# Reading a minibinder's interface with a RelE/StbE toxin

A phenylalanine projects from a loop of the target, a bacterial addiction module toxin of the RelE/StbE family, and nestles between helices of an 87-residue minibinder. All structures and binding outcomes described here come from computation, and none is measured.

Target: MRIIAKKTLREFWEIHADCEEQLKAWYRETEKSNFQSINQLKESYPSASILKENRIFYNIKGNTYRLIVKFNFEFQIGWIRFIGTHSEYDKINANEI

Starting binder: SKDKKLLKKLKKLQKKLLKELKKAKSPEEFVAIMDKSSFFAEASVILHALNKKSKKILFKKMRKFEDKLDKIVNAIGGLPDVDKYFQ

This is the structural model for those sequences.
């Protein structure tokens, strides 16, 4: 599936180097995949949380970092809605993601 | 033909969304515009109305559209091409 945008991940791990390997692995695995549904995606990422409107919540480096991606499985595209620390996530308006 | 009209409609929908996305000055604005858009819902209606040959054309147009999405987001914040860092 196509993930928009890998630059967002790179800019993040340049500041937070301890998540670089996990974000790179996540990006590479997800880009090469052709998940057809949230259920198939959750089989590969059992700890991911399903949110409304085809959004997936990922914990990166345990509970340290939060990644939210919205998917359209029919067109095989995802876009990064949020990447940040736990405290940064708590400050955002959840209605705006 | 019906399919030619539907593919022209898809191109108009793509242009409309790209024009709005080019106004985004941050990743947050890009996401907000994507969320407000009816593009994927309307593209799905078109996809289901197309014959097999025209569906292939639609997906080719979607790949080009995704390339343009990538360029728009990469221009926000101003860093160079990062694709080589993921290989």
């Amino acid at each position: 599936m196509r993930i928009i945008a890998k630059k967002t991940l790179r800019e993040f791990w340049e500041i937070h180097a301890d998540c670089e390997e996990q974000l790179k692995a996540w990006y590479r695995e997800t880009e090469k995949s052709n998940f057809q549904s949230i259920n198939q995606l959750k089989e590969s990422y059992p700890s991911a949380s399903i949110l409304k409107e085809n959004r997936i919540f990922y914990n990166i480096k345990g509970n340290t970092y939060r990644l939210i991606v919205k998917f359209n499985f029919e067109f095989q595209i995802g876009w990064i809605r949020f990447i940040g620390t736990h405290s940064e996530y708590d400050k955002i308006n959840a209605n705006e993601i | 033909s019906k399919d030619k009209k539907l593919l022209k409609k898809l191109k108009k929908l793509q242009k409309k969304l790209l024009k709005e996305l080019k106004k985004a000055k941050s990743p947050e604005e890009f996401v907000a515009i994507m969320d407000k858009s009816s593009f994927f819902a309307e593209a799905s209606v078109i996809l289901h109305a197309l014959n097999k040959k025209s569906k292939k054309i639609l997906f080719k147009k979607m790949r080009k559209f995704e390339d343009k999405l990538d360029k728009i987001v990469n221009a926000i914040g101003g860093l160079p091409d990062v694709d080589k860092y993921f290989q």

That target residue is Phe75, and the site continues across strands bearing Ile4, Ile77, Trp79 and Arg81. Each round makes one swap in the reference, meaning the best binder so far.

## The Phe75 loop and the edges of the site

Round 1's S44W, in binder helix 3, seems to diminish predicted affinity greatly. Ser44 hydrogen-bonds to target Glu74, whereas the tryptophan variant has no reliable modelled placement. The bulky ring probably cannot fit so close to the loop.

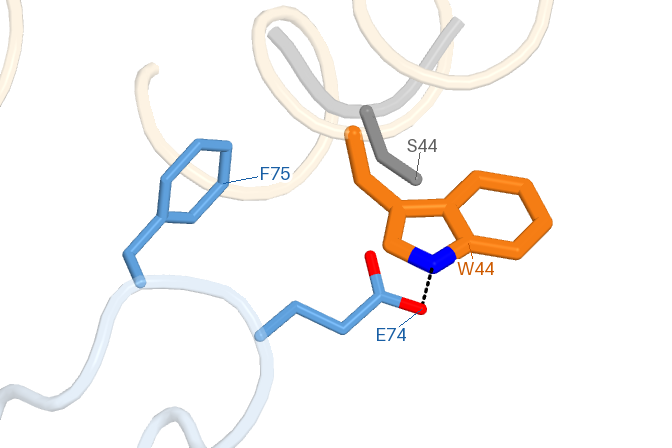
S44W beside target Glu74 and Phe75, with the old side chain gray, the new one orange and target residues blue. In every panel, a dashed line is a polar contact in that particular model; the discussion ignores those that don't recur across predictions.

It is through I76W that round 2 modifies a binder loop, and predicted affinity falls. Ile76 makes a backbone hydrogen bond to target Lys7, while Trp76 holds no lasting contact. A side chain may influence a backbone bond by changing how its loop sits.

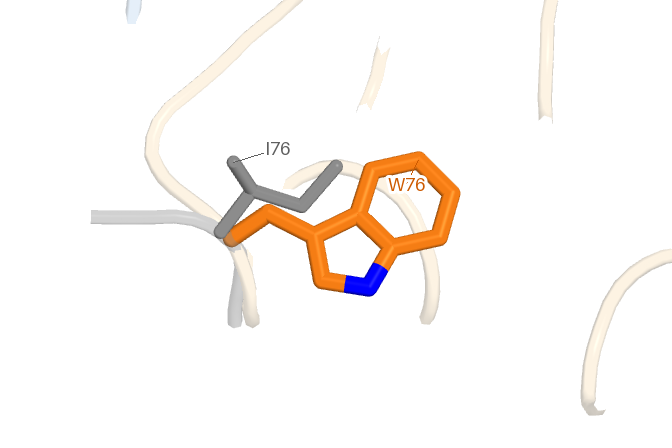
I76W, with no target residue near enough to be drawn.

What A43F does to predicted binding in round 3 is weaken it severely. Ala43, in helix 3, lies against target Phe75, and with phenylalanine there the complex becomes uncertain. The added ring likely claims space that the target's own ring needs.

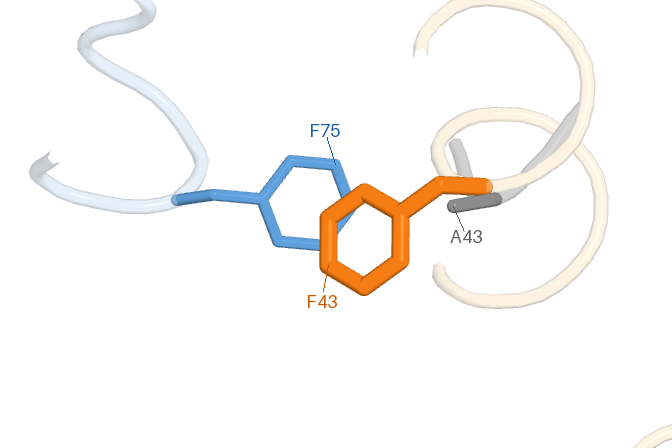
A43F near target Phe75, with the variant laid onto the earlier design's pose.

## Facing the target's strands

Round 4 evaluates A32D, which is predicted to bind more strongly and becomes the reference. Ala32, in helix 2, has no regular partner, but aspartate forms a salt bridge with target Arg81, plausibly helping through charge complementarity. Binder Asp35 also gains a hydrogen bond to target Trp79, while binder Arg63 loses its bond to the target's Phe75 backbone.

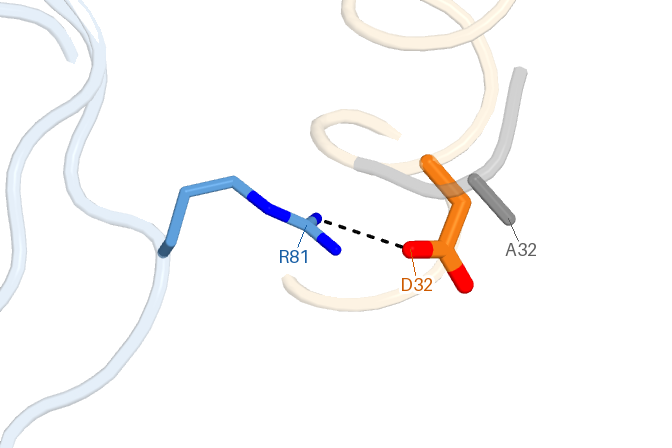
A32D with target Arg81.

Once L69M is made in round 5, the modelled interaction is roughly preserved. Leu69, in helix 4, grazes target Ile4 and Ile77, and methionine grazes only Ile77. Binder Asp35 loses its hydrogen bond to target Trp79. This marginal position appears to accept either hydrophobic residue, and leucine stays.

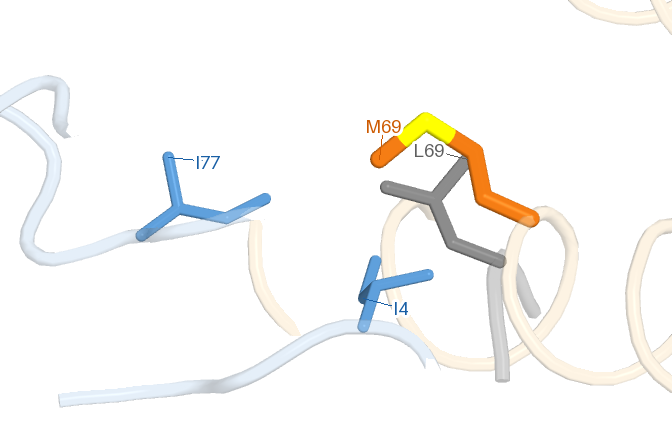
L69M with target Ile4 and Ile77.

Round 6's V31R seems to leave predicted affinity about intact, and is not kept. Val31, in helix 2, rests against target Trp79 and Arg81. Arginine contacts Arg81 and hydrogen-bonds to its backbone, but brings like charges together, and the binder's Asp32 salt bridge and Asp35 hydrogen bond disappear. Closer packing by binder Leu69 and the restored bond from binder Arg63 may compensate.

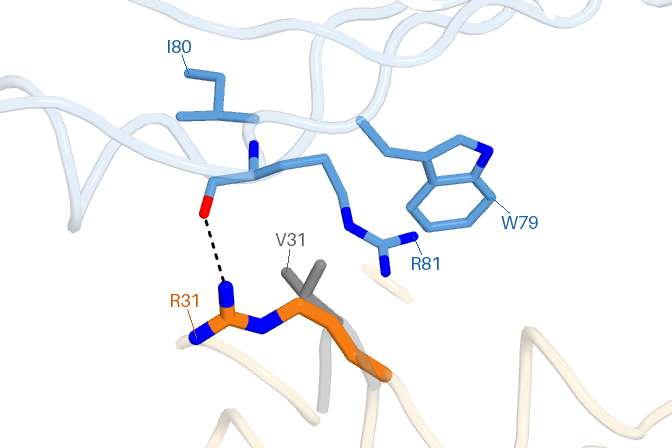
V31R with target Trp79, Ile80 and Arg81.

## The helices around Phe75 and Ile77

Round 7 modifies helix 3 through L47V, and predicted affinity falls steeply. Leu47 presses against target Glu74 and Phe75, but the valine variant cannot be placed with confidence. Although still hydrophobic, valine is shorter and less suited to helices, and either difference could matter.

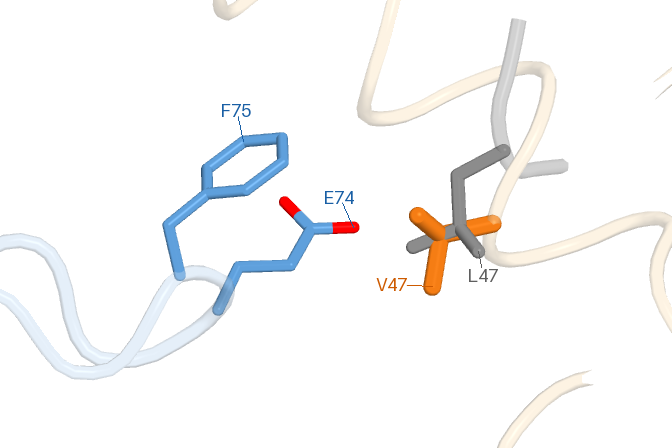
L47V with target Glu74 and Phe75.

What E66P does in round 8 is weaken computed binding drastically. Glu66 lies against target Ile77, and proline leaves no dependable bound arrangement. Lacking a backbone amide hydrogen, proline probably disrupts helix 4, so this says little about the need for glutamate itself.

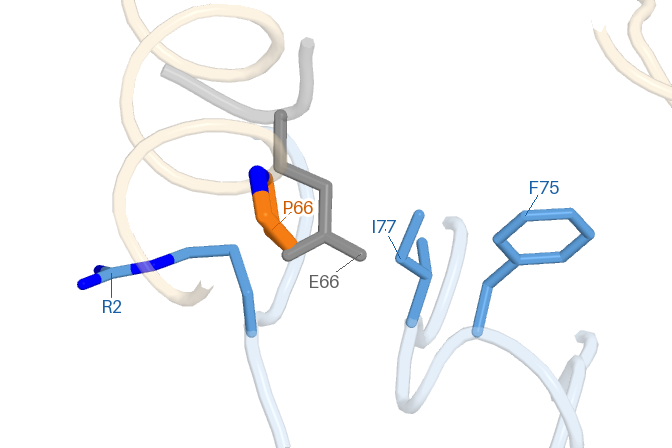
E66P with target Arg2, Phe75 and Ile77.

## Along the target's helices

Round 9 evaluates F86R, which is predicted to bind about as strongly as the reference and is not kept. Phe86, in helix 5, sits against target Lys6, Trp13 and Tyr27. Arginine finds no stable partner, and binder Asp32 loses its salt bridge. The contacts do not explain why these losses cost so little.

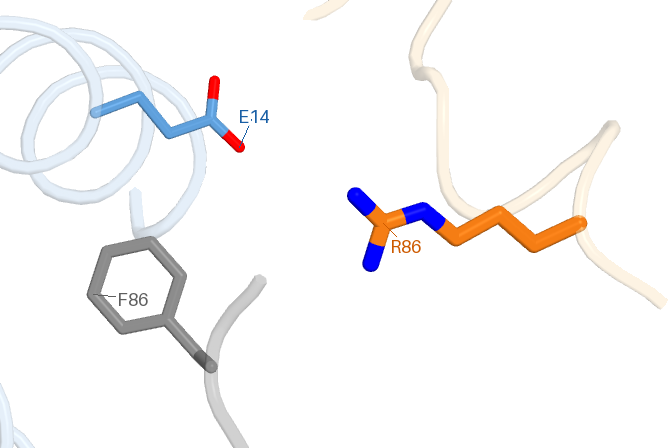
F86R near target Glu14, with the old binder laid onto the new pose.

Once N74H is made in round 10, the modelled interaction is badly undermined. Asn74, in helix 4, only brushes target Lys7, whereas histidine packs against it and hydrogen-bonds to it. However, the binder shifts: its Leu79 meets target Thr8, Phe82 and Ile83, while its Asp32 and Asp35 lose their respective bonds to target Arg81 and Trp79. That displacement likely outweighs the local gain.

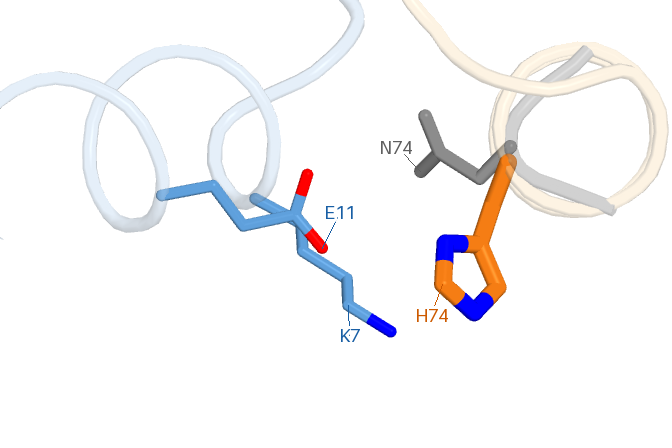
N74H near target Lys7 and Glu11, with the old binder laid onto the new pose.

## Across the strands from Arg2 to Arg81

Round 11's D67E seems to enhance predicted affinity, and joins A32D in the reference. Asp67, in helix 4, forms a salt bridge with target Arg2, which the longer glutamate scarcely touches. Binder Glu28 also comes near the like-charged target Glu11. Neither change accounts for the improvement, though glutamate's greater preference for helices might.

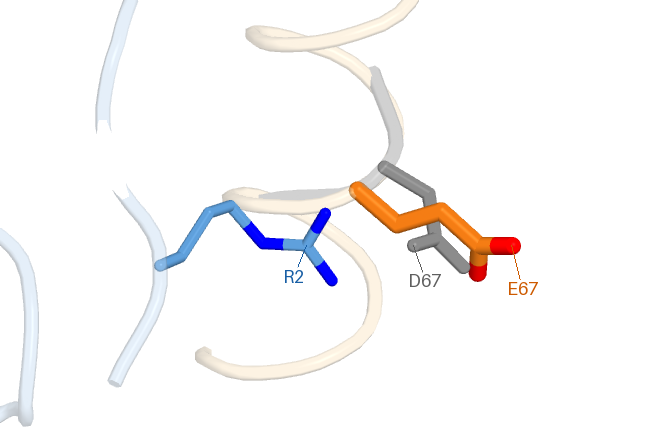
D67E with target Arg2.

It is through V31A that round 12 modifies the binder, and expected affinity falls. Valine's packing against target Trp79 and Arg81 gives way to a backbone hydrogen bond with Arg81, and binder Asp35 loses its bond to Trp79. Since arginine is tolerated here, the position seems to need more bulk than alanine offers.

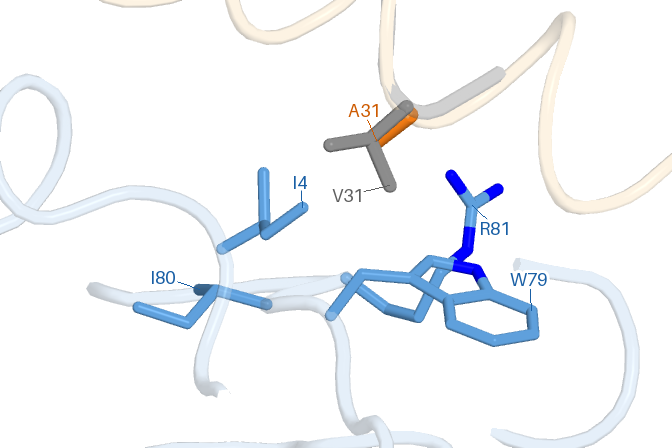
V31A with target Ile4, Trp79, Ile80 and Arg81.

What E66Y does to predicted binding in round 13 is leave it much as it is. Tyrosine keeps the contact with target Ile77, leans on target Arg2 and hydrogen-bonds to the target's Phe75 backbone, without evident benefit. Glutamate stays, and this tolerance supports reading proline's effect as a backbone problem.

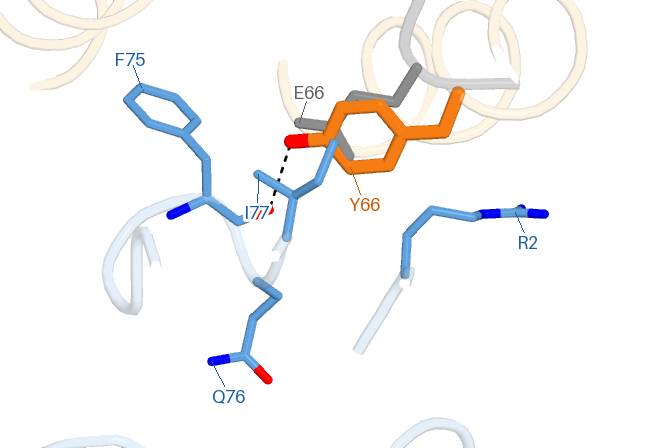
E66Y with target Arg2, Phe75, Gln76 and Ile77.

## The target's basic patches

Round 14 evaluates L79D, which is predicted to bind more strongly and is carried forward. Leu79, in a binder loop, skims target Lys7 and Arg10, while aspartate skims only Lys7. Elsewhere, binder Leu58 now meets target Phe75. No salt bridge appears, but a negative charge may suit these positive surroundings better than a loosely packed leucine.

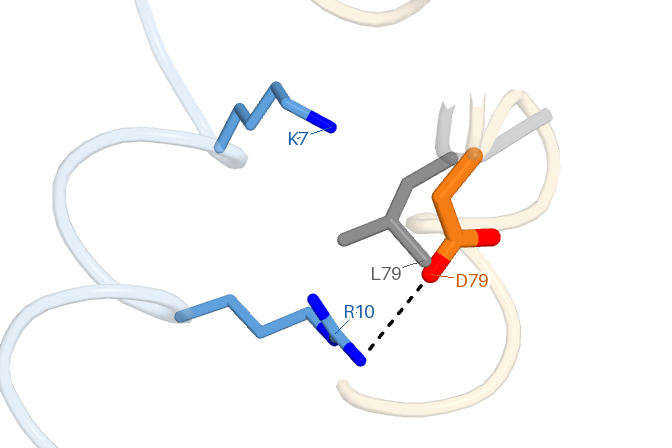
L79D with target Lys7 and Arg10.

Once F86L is made in round 15, the predicted interaction is undermined. Leucine retains phenylalanine's contacts with target Lys6, Trp13 and Tyr27 but misses Leu9. Binder Asn74 and Tyr85 lose hydrogen bonds and Leu58 loses its packing, although binder Asp70 and Val82 gain contacts. Because arginine is tolerated here in an earlier reference, losing the ring is not a sufficient explanation; the wider rearrangement may matter.

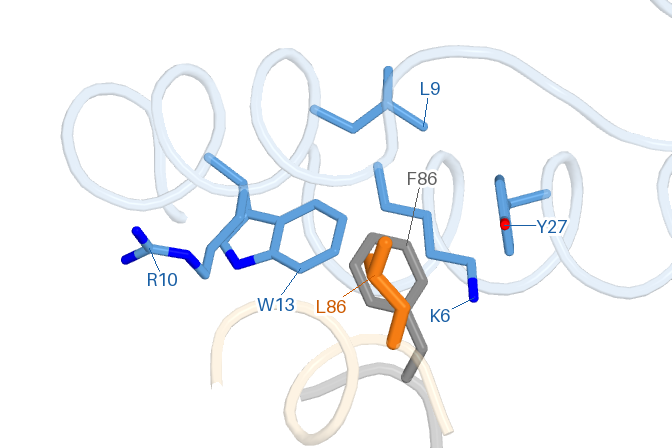
F86L with target Lys6, Leu9, Arg10, Trp13 and Tyr27.

Round 16's D35W seems to diminish predicted affinity. Asp35, in helix 2, forms salt bridges with target Lys70 and Arg81 and a hydrogen bond with Trp79. Tryptophan merely lies against Lys70 and Arg81, while contacts reshuffle around target Ile4, Lys6, Lys7 and Thr8. Neutral bulk is probably a poor substitute for paired charges.

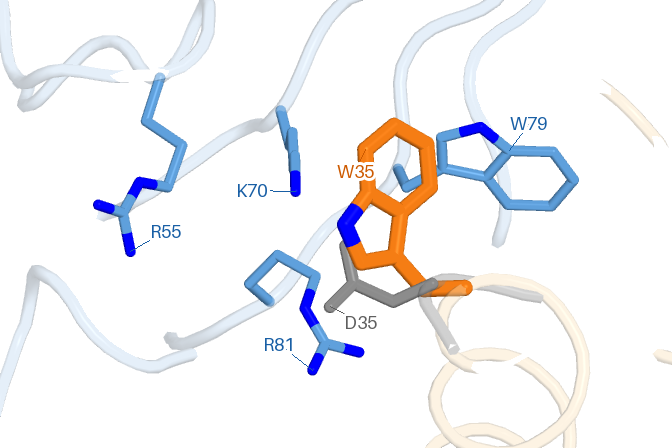
D35W with target Arg55, Lys70, Trp79 and Arg81.

## The interface as a whole

The best design carries A32D, D67E and L79D, and is predicted to bind far more strongly than the start, with a confidently modelled interface.

Final binder: SKDKKLLKKLKKLQKKLLKELKKAKSPEEFVDIMDKSSFFAEASVILHALNKKSKKILFKKMRKFEEKLDKIVNAIGGDPDVDKYFQ

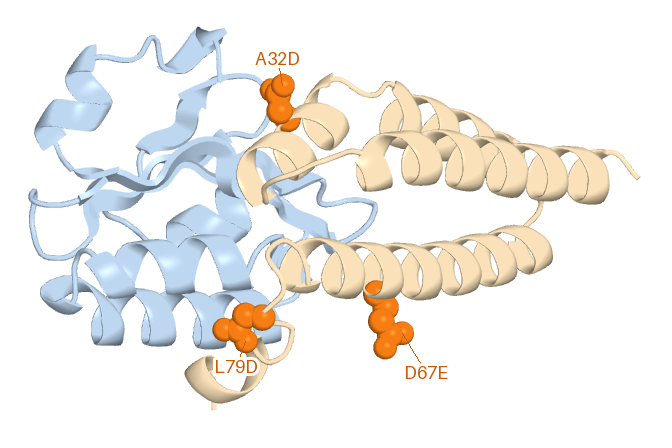
The final complex, with the target pale blue, the binder pale orange and side chains that differ from the start as orange spheres.

The predictions favor a snug hydrophobic pocket for target Phe75, lined by binder Phe40, Ala43, Leu47, Leu58, Phe59 and Met62. They prefer a small residue at 43, leucine over valine at 47, and a small polar residue at 44 facing target Glu74. Over the target's Ile4 and Trp79, binder Phe30, Val31, Met34 and Val73 supply hydrophobic cover, although only position 31 is varied here, and it needs more than alanine.

Near the target's basic residues, the predictions favor acidic binder side chains: aspartate at 32 and 35 by Arg81, glutamate at 67 by Arg2, and aspartate at 79 by Lys7. They also support keeping binder Asn74, Ile76 and Phe86 along the target's helices. They disfavor large rings at 35, 43, 44 and 76, proline at 66, histidine at 74 and leucine at 86. Extra local contacts alone do not ensure stronger predicted binding, so each swap is best judged across the whole interface.